# Side-chain changes in a minibinder against nucleoside 2-deoxyribosyltransferase

The target was nucleoside 2-deoxyribosyltransferase.

Target sequence: MKKYVYLAGPIAGCTADEGNSWRYLVQDRLPHNIIGISPLRCEPLKKGMVYTDDGATDPMWSDARAINAKNWLDTESSDLVLAYLPKYMNDRRPSIGTIIEIGWAIGLRKPLIVVSDDEYMMEHPLIQRNASWRLDNLDDAVEVIIGLFNDYVNPQQEGMLRG

Starting binder sequence: EELAARYSPQYLINMLEFLLEDAAEDPDLSEEEKAREGQAVIERFAAKYFGTLEALYEFLRKYA

Backbone model:
Amino acid sequence: MKKYVYLAGPIAGCTADEGNSWRYLVQDRLPHNIIGISPLRCEPLKKGMVYTDDGATDPMWSDARAINAKNWLDTESSDLVLAYLPKYMNDRRPSIGTIIEIGWAIGLRKPLIVVSDDEYMMEHPLIQRNASWRLDNLDDAVEVIIGLFNDYVNPQQEGMLRG
Amino acid sequence: EELAARYSPQYLINMLEFLLEDAAEDPDLSEEEKAREGQAVIERFAAKYFGTLEALYEFLRKYA
């Protein structure tokens, strides 16, 4: 049975690499039955370009109403939300969209993993009280997701299947 | 059910390119080891999003 994980995190002000690279790595590390859903899947951006505040790369997908509708649907239909909020991105530009999606996950009672090295973020009462896991790296988040949705595969077998 | 249909074609191409570049960047791997890692990337990407390598290659012929 397929499981869907929404990959919430900063977009506006991010380069194509900043927005996509961590999502691509998570998508690749997840086993074939666990699907990482990227909010950027309809908005491929050329290398070196930056996602704008208004999402203007394709009006069908980058209009604010379309962004809101798509991200709500992705959050509501997912089996788990992974929210990635690294301190260096927060310090440069707080991601209001990710915080809203965390709030949606909490209200919908979705399992919620927050990954951040930002102490102010992680100590916020609503994050501390409501995140199912608070982790400081994406590799641990992937392991939690696998353990939740799949039978545990012993580490010696996983070493053989590095892939 | 074909997972690839959930993504724009260009998104899938960009993801595969990134994963292949990432696999090739380890300076400790021999050229033969890098080729094996790249093939492993292709195989698991095809299995996950397309079902078969043949379906992935048909996709690449059309959009890449």
């Amino acid at each position: 049975m397929k499981k869907y994980v929404y990959l919430a995190g900063p977009i506006a002000g991010c380069t194509a690499d900043e927005g996509n690279s961590w999502r691509y790595l998570v998508q690749d590390r997840l086993p074939h039955n666990i699907i990482g859903i990227s909010p950027l899947r309809c908005e491929p951006l050329k290398k070196g370009m930056v996602y704008t505040d208004d999402g203007a790369t394709d009006p069908m997908w980058s209009d604010a109403r379309a962004i809101n509708a798509k991200n709500w649907l992705d959050t509501e239909s997912s089996d788990l939300v992974l929210a990635y909020l690294p301190k260096y991105m927060n310090d440069r530009r707080p991601s209001i969209g990710t915080i809203i999606e965390i709030g949606w996950a909490i209200g919908l009672r979705k399992p919620l993993i927050v990954v951040s090295d930002d102490e102010y973020m992680m100590e916020h009462p609503l994050i501390q009280r409501n995140a199912s896991w608070r982790l400081d790296n994406l590799d641990d988040a992937v392991e939690v997701i696998i353990g939740l949705f799949n039978d545990y595969v012993n580490p010696q077998q996983e070493g053989m299947l590095r892939g | 059910e074909e997972l690839a249909a959930r993504y724009s074609p260009q998104y899938l191409i960009n993801m595969l390119e990134f994963l292949l570049e990432d696999a090739a960047e380890d300076p400790d791997l021999s050229e033969e080891e890098k080729a094996r890692e790249g093939q492993a990337v292709i195989e698991r990407f095809a299995a996950k999003y397309f079902g078969t390598l043949e379906a992935l290659y048909e996709f690449l012929r059309k959009y890449a």

All structures and effects were computed rather than measured, with each effect drawn from a comparison of predicted interfaces.

## 1. Leu19 to Phe

Changing Leu19 to Phe in the binder's first helix decreased predicted affinity relative to the starting design, which remained the baseline. Leucine had rested against target Asp28, and phenylalanine kept that contact while also reaching target Tyr24. Elsewhere, binder Arg6 lost its packing against target Tyr4, so the larger ring may have shifted how the binder sat.

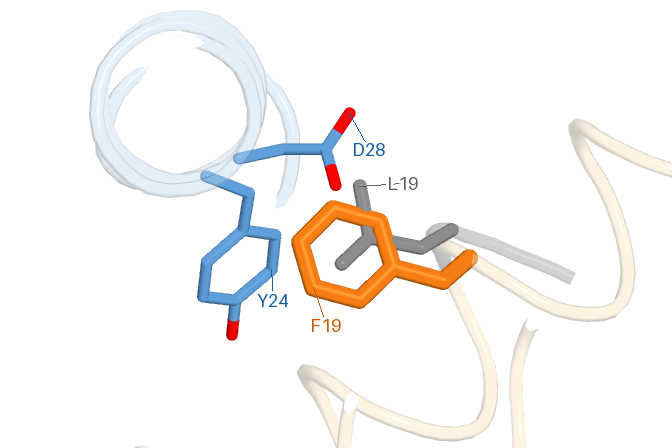
Leu19 to Phe, with the old side chain in gray, the new one in orange, and target Tyr24 and Asp28 in blue. These views use one predicted model apiece and draw its polar contacts as dashes; the text follows the consensus of the predictions, so the two can differ.

## 2. Phe18 to Arg

With Phe18 changed to Arg in the first helix, the design was predicted to bind worse. Phenylalanine had lain across target Ser21, Tyr24 and Leu25. Arginine stayed against Tyr24, hydrogen-bonded to Ser21 and formed a salt bridge with target Asp17, but gave up Leu25. The polar links apparently did not repay the loss of a ring covering this largely nonpolar patch.

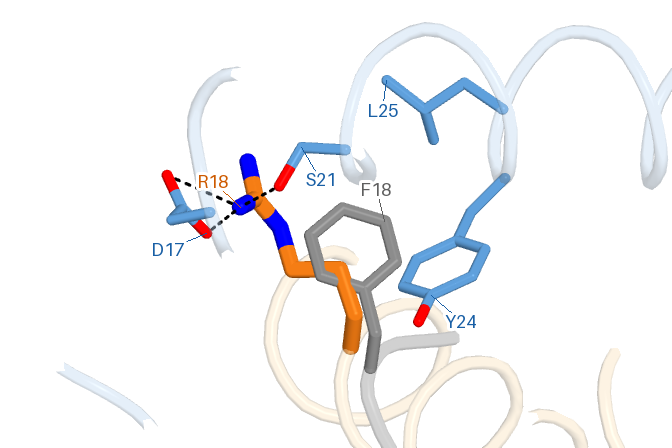
Phe18 to Arg, shown with target Asp17, Ser21, Tyr24 and Leu25.

## 3. Arg44 to Leu

Arg44 to Leu, in the second helix, gave a poorer predicted binder. Arginine had packed against target Asp28 and formed a salt bridge with it, whereas leucine found no lasting partner. Binder Met15 also lost contact with target Gln27. The missing charge pair was the likely cost, as leucine is short and neutral.

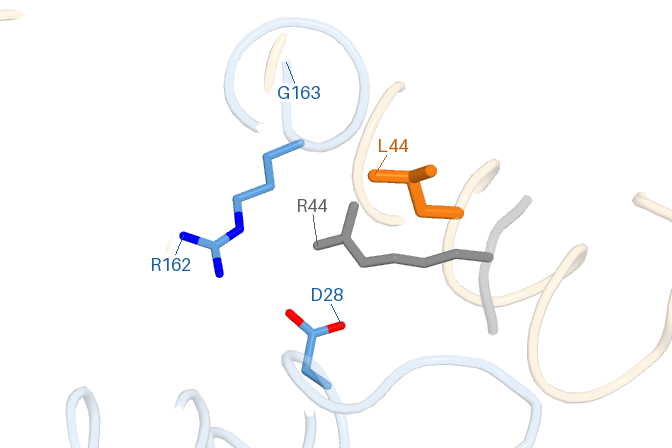
Arg44 to Leu, shown with target Asp28, Arg162 and Gly163.

## 4. Lys48 to Asn

Changing Lys48 to Asn in the second helix left predicted affinity about the same, and the baseline was kept. Lysine had hydrogen-bonded to the target backbone at Gln27, Leu30 and Ile34 and leaned on target His32. Asparagine only grazed His32. The lysine's bonds may have offered little net benefit, since exposed polar groups can bond to water instead.

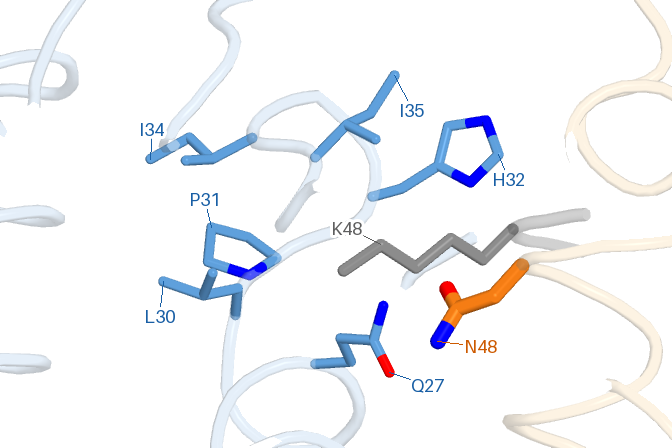
Lys48 to Asn, shown with target Gln27, Leu30, His32 and Ile34.

## 5. Glu2 to Pro and Asp22 to Phe

Predicted affinity increased when Glu2 to Pro, in the N-terminal loop, was paired with Asp22 to Phe, in the first helix. Neither residue at position 2 engaged the target consistently. At position 22, aspartate had only brushed target Leu25, while phenylalanine packed against it.

The nonpolar contact, a stiffer loop or the removal of negative charge could each have helped, and this design did not separate them. Both changes entered the baseline.

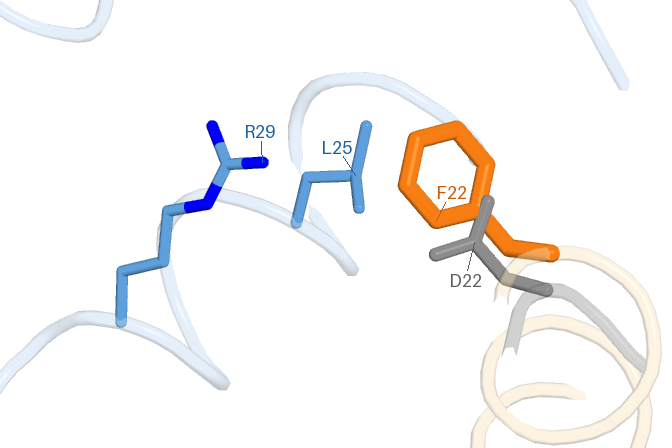
Asp22 to Phe, shown with target Leu25 and Arg29.

## 6. Asn14 to His and Val41 to Arg

Asn14 to His in the first helix, together with Val41 to Arg in the second, produced a poorer predicted binder than the new baseline. Asparagine had made glancing contact with target Tyr24, Pro44 and Leu45. Histidine hydrogen-bonded to Tyr24 and packed against it and Leu45. Arg41 formed a salt bridge with target Asp28, where valine had held no stable contact.

Binder Gln10, however, came away from target Pro44. The contacts, mostly gains, did not readily explain the result.

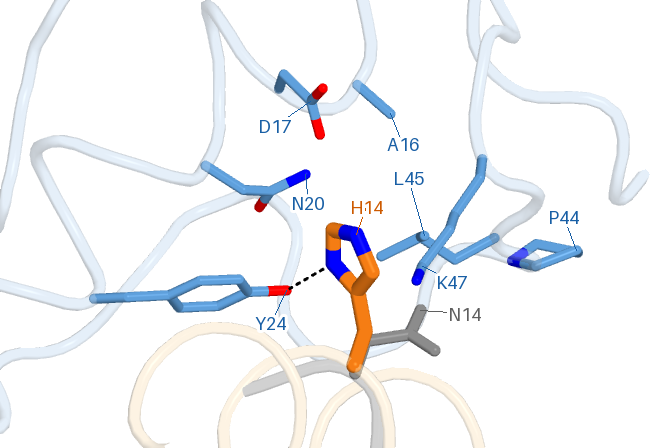
Asn14 to His, shown with target residues including Tyr24, Pro44 and Leu45.

## 7. Leu19 to Phe

Leu19 to Phe, now made on the baseline carrying Pro2 and Phe22, was again predicted to bind worse. The ring added target Tyr24 and Leu25 to leucine's contact with Asp28. Binder Arg6 also reached target Ile35, and binder Lys48 bonded to the Asp28 backbone.

In exchange, binder Tyr7, Met15 and Phe22 lost their packing against target Arg41, Gln27 and Leu25, respectively. In both backgrounds, extra bulk at position 19 seemed to unsettle other contacts.

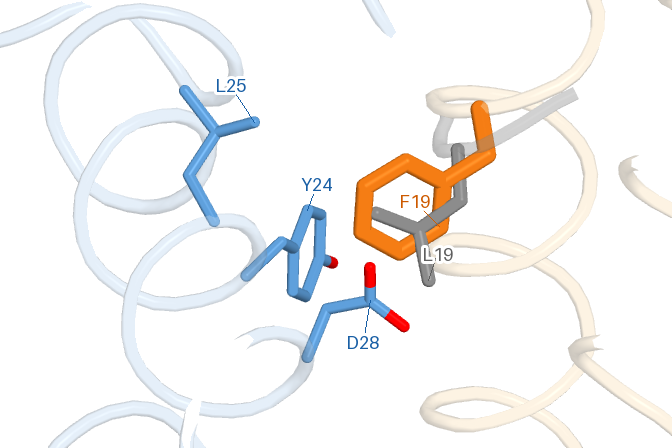
Leu19 to Phe, shown with target Tyr24, Leu25 and Asp28.

## 8. Met15 to Arg

Changing Met15 to Arg in the first helix decreased predicted affinity sharply. Arginine preserved methionine's packing against target Tyr24 and Gln27 and added a hydrogen bond to Gln27. The losses lay in the binder's loop: Arg6 left target Tyr4, and Tyr7 and Ser8 lost hydrogen bonds to the target backbone at Gly36 and Arg41, respectively. Accommodating a charge at this packed position may have displaced the loop.

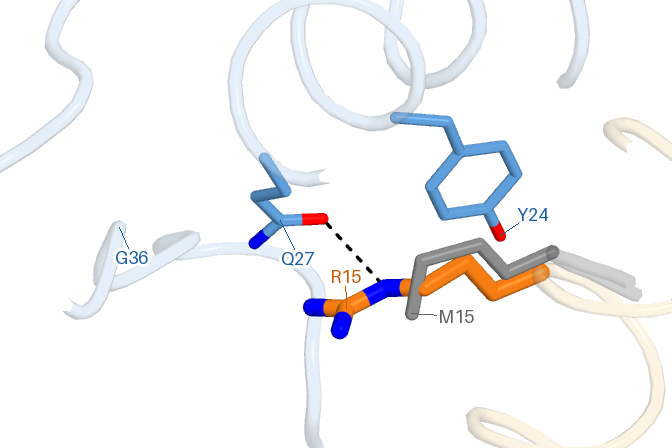
Met15 to Arg, shown with target Tyr24, Gln27 and Gly36.

## 9. Phe22 to Gly

With Phe22 changed to Gly, the design was predicted to bind about as well as the baseline, which kept Phe22. The contact with target Leu25 disappeared with the ring and was evidently dispensable. This suggested that the gain in design 5 owed more to removing Asp22, or to the change at position 2, than to phenylalanine itself.

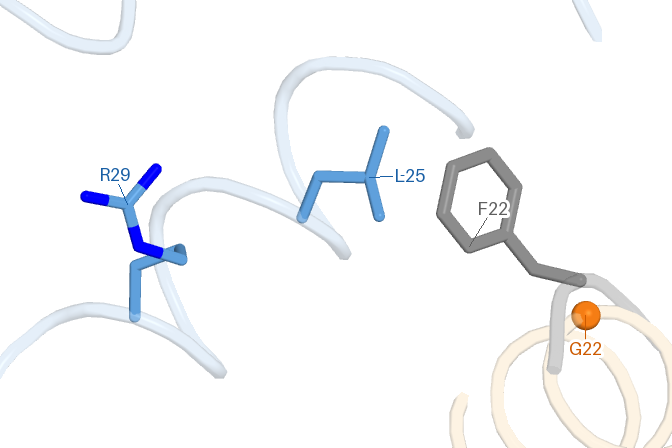
Phe22 to Gly, shown with target Leu25 and Arg29.

## 10. Tyr11 to Arg

Tyr11 to Arg, in the first helix, gave a far poorer predicted binder. Tyrosine had nestled among target Tyr24, Ser38, Leu40 and Arg41 and hydrogen-bonded to Gln27. Arginine instead bonded to target Asn20, Tyr24 and the backbone of Leu40 and Glu43, and lay against Tyr24 and Leu45.

Binder Asn14 gained packing against target Leu45, but binder Tyr7 and Ser8 lost bonds to the target backbone, and binder Gln10 left target Pro44. The site appeared to need a flat ring whose fit also kept the nearby loop in place.

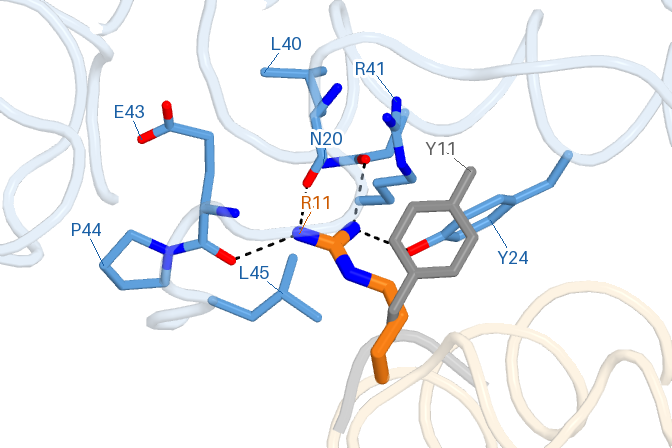
Tyr11 to Arg, shown with target Asn20, Tyr24, Leu40, Arg41, Glu43 and Leu45.

## 11. Met15 to Trp

Changing Met15 to Trp increased predicted affinity, and this design became the baseline. Tryptophan kept the packing against target Tyr24 and Gln27 and added a hydrogen bond to the Tyr24 backbone. Binder Leu3 gained contact with target Lys2, and the backbone of binder Arg6 bonded to target Arg41. Binder Lys48 traded a bond to the target backbone at Gln27 for one at Pro31.

Arginine had also added a hydrogen bond here, so the advantage of tryptophan probably lay in presenting its donor on a broad, uncharged ring.

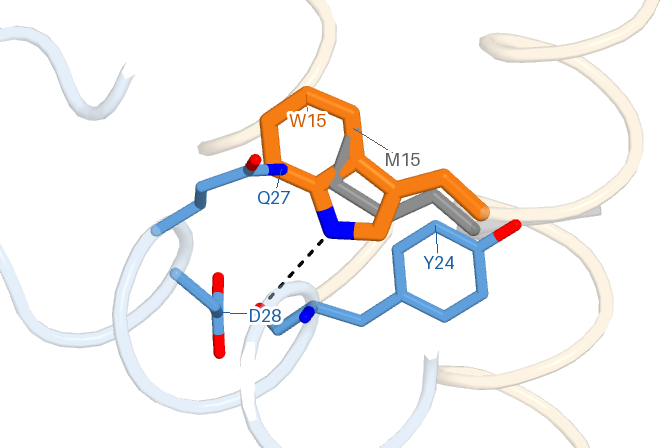
Met15 to Trp, shown with target Tyr24, Gln27 and Asp28.

## 12. Trp15 to Met and Val41 to Arg

The design combining Trp15 to Met with Val41 to Arg was predicted to bind far worse. Methionine retained only the packing against target Tyr24, and the contact shifts at binder Leu3, Arg6 and Lys48 from design 11 were reversed. Arg41 again paired with target Asp28.

Losing tryptophan probably explained part of the drop, but its size hinted at a further cost from Arg41. That residue may have competed with binder Arg44 for the same carboxylate.

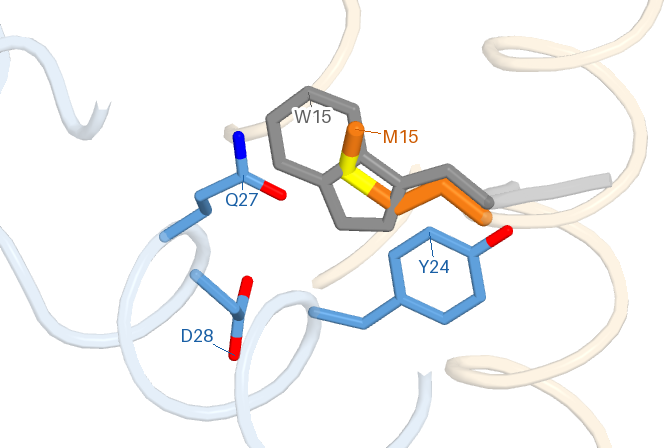
Trp15 to Met, shown with target Tyr24, Gln27 and Asp28.

## 13. Ser8 to Asn

Ser8 to Asn, in the binder's loop, left predicted affinity essentially unchanged and was not carried forward. Asparagine kept the backbone-to-backbone hydrogen bond with target Arg41, lost serine's additional bond to that backbone, and packed against target Cys42 and Pro44. Binder Leu3 left target Lys2, while binder Arg6 and Tyr7 lost their bonds to target Arg41 and Gly36. The new packing may have offset these losses.

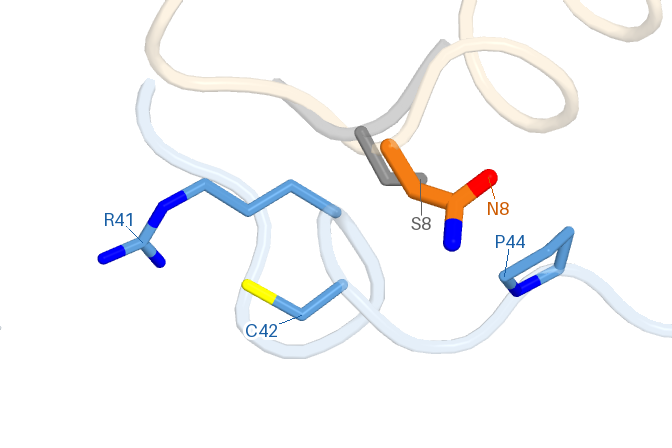
Ser8 to Asn, shown with target Arg41, Cys42 and Pro44.

## 14. Phe22 to Gly and Arg44 to Tyr

Phe22 to Gly and Arg44 to Tyr together caused a large decrease in predicted affinity. The binder could not be placed reliably, so no new contacts could be assigned. In the baseline, Phe22 had covered target Leu25 and Arg44 had paired with target Asp28. Glycine alone had been tolerated in design 9, which cast suspicion on the change at position 44, although a joint effect remained possible.

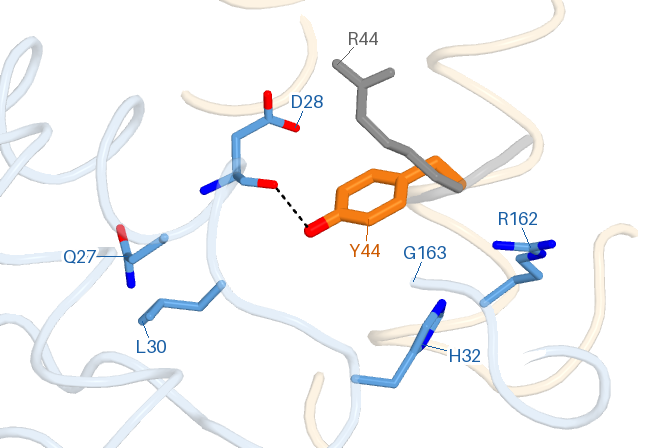
Arg44 to Tyr, shown with target residues including Gln27, Asp28, Leu30 and His32.

## 15. Tyr7 to Gln and Arg44 to Met

Combining Tyr7 to Gln in the loop with Arg44 to Met yielded a much poorer predicted binder. Its position on the target was too uncertain to interpret. Tyrosine had bonded to the backbone of target Gly36 and rested against target Arg41, and methionine had no charge to offer target Asp28. Weakening both sites at once was a plausible cause, but neither change was tested alone.

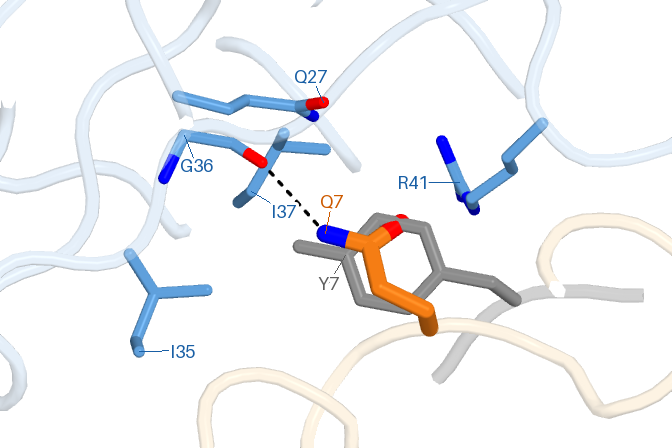
Tyr7 to Gln, shown with target Gln27, Ile35, Gly36, Ile37 and Arg41.

## 16. Arg6 to Ile

With Arg6 changed to Ile in the loop, the design was predicted to bind better and became the baseline. Arginine had packed against and hydrogen-bonded to target Tyr4, and its backbone had bonded to target Arg41. Isoleucine only skimmed target Tyr4, Ile35, Ile37 and Arg41, so the contacts did not account for the gain. A compact aliphatic group may have suited the target's isoleucines while removing a positive charge near Arg41.

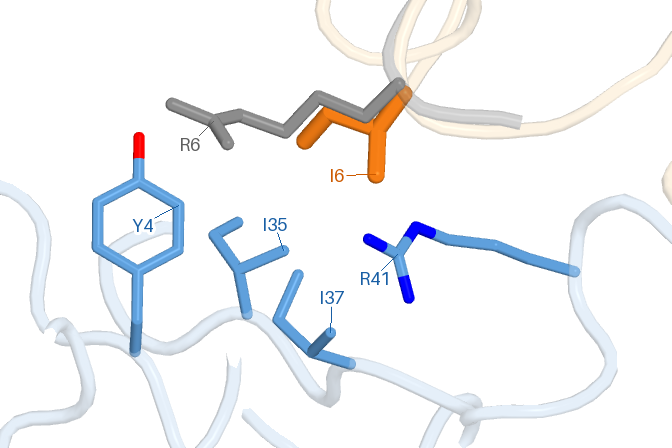
Arg6 to Ile, shown with target Tyr4, Ile35, Ile37 and Arg41.

## 17. Ile6 to Tyr

Changing Ile6 to Tyr decreased predicted affinity greatly. Tyrosine replaced isoleucine's light contacts with packing and a hydrogen bond to target Tyr4, much as arginine had made. Both larger residues fared worse than isoleucine, which suggested that compact shape mattered more here than engaging Tyr4. The contacts left the size of the drop unexplained.

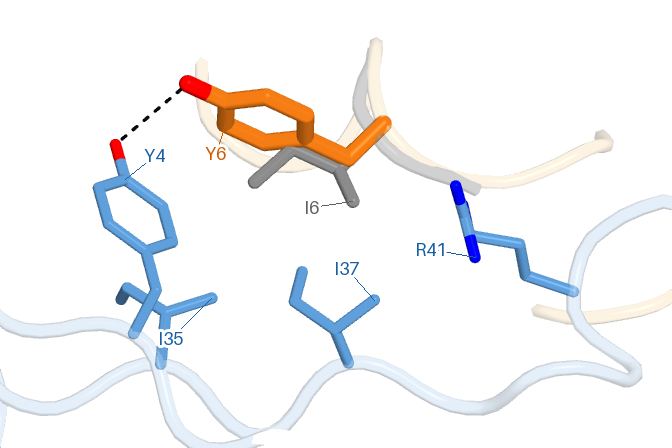
Ile6 to Tyr, shown with target Tyr4, Ile35, Ile37 and Arg41.

## Final design

Design 16 was the best of the series. It carried Glu2 to Pro, Arg6 to Ile, Met15 to Trp and Asp22 to Phe, had a confidently modelled interface, and was predicted to bind far better than the starting design.

Final binder sequence: EPLAAIYSPQYLINWLEFLLEFAAEDPDLSEEEKAREGQAVIERFAAKYFGTLEALYEFLRKYA

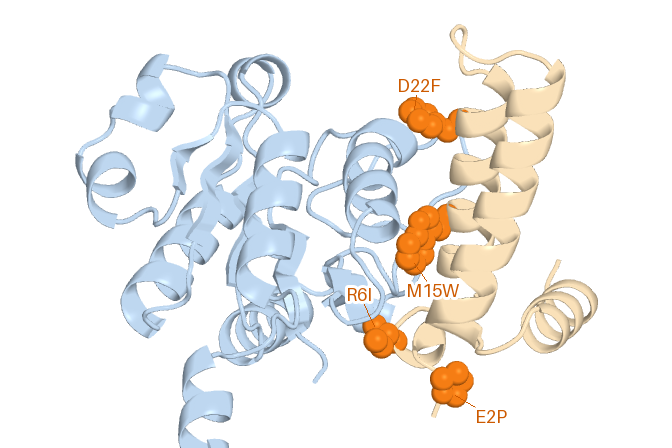
The final complex, with the target in pale blue, the binder in pale orange and side chains that differ from the start as orange spheres.

## What the predictions favored

The predictions favored aromatic residues along the binder's first helix, gathered around target Tyr24. Binder Tyr11 and Trp15 combined ring packing with hydrogen bonds, and Phe18 extended the cover to target Leu25. Binder position 19 did better with leucine than with phenylalanine. In the second helix, the preferred arrangement was Arg44 paired with target Asp28.

In the binder's loop, Tyr7 and Ser8 bonded to the target backbone at Gly36 and Arg41, though asparagine was tolerated at position 8. Position 6 favored compact, nonpolar isoleucine over arginine or tyrosine. Binder Phe22 and Lys48 could each be replaced with little predicted effect.

The predictions argued against arginine at binder positions 11, 15 and 18, and against giving up Arg44. Arginine at position 41 also looked unfavorable, although it appeared only alongside other changes. Added hydrogen bonds or salt bridges were no guarantee of higher predicted affinity, particularly when they came at the expense of ring packing or of contacts elsewhere.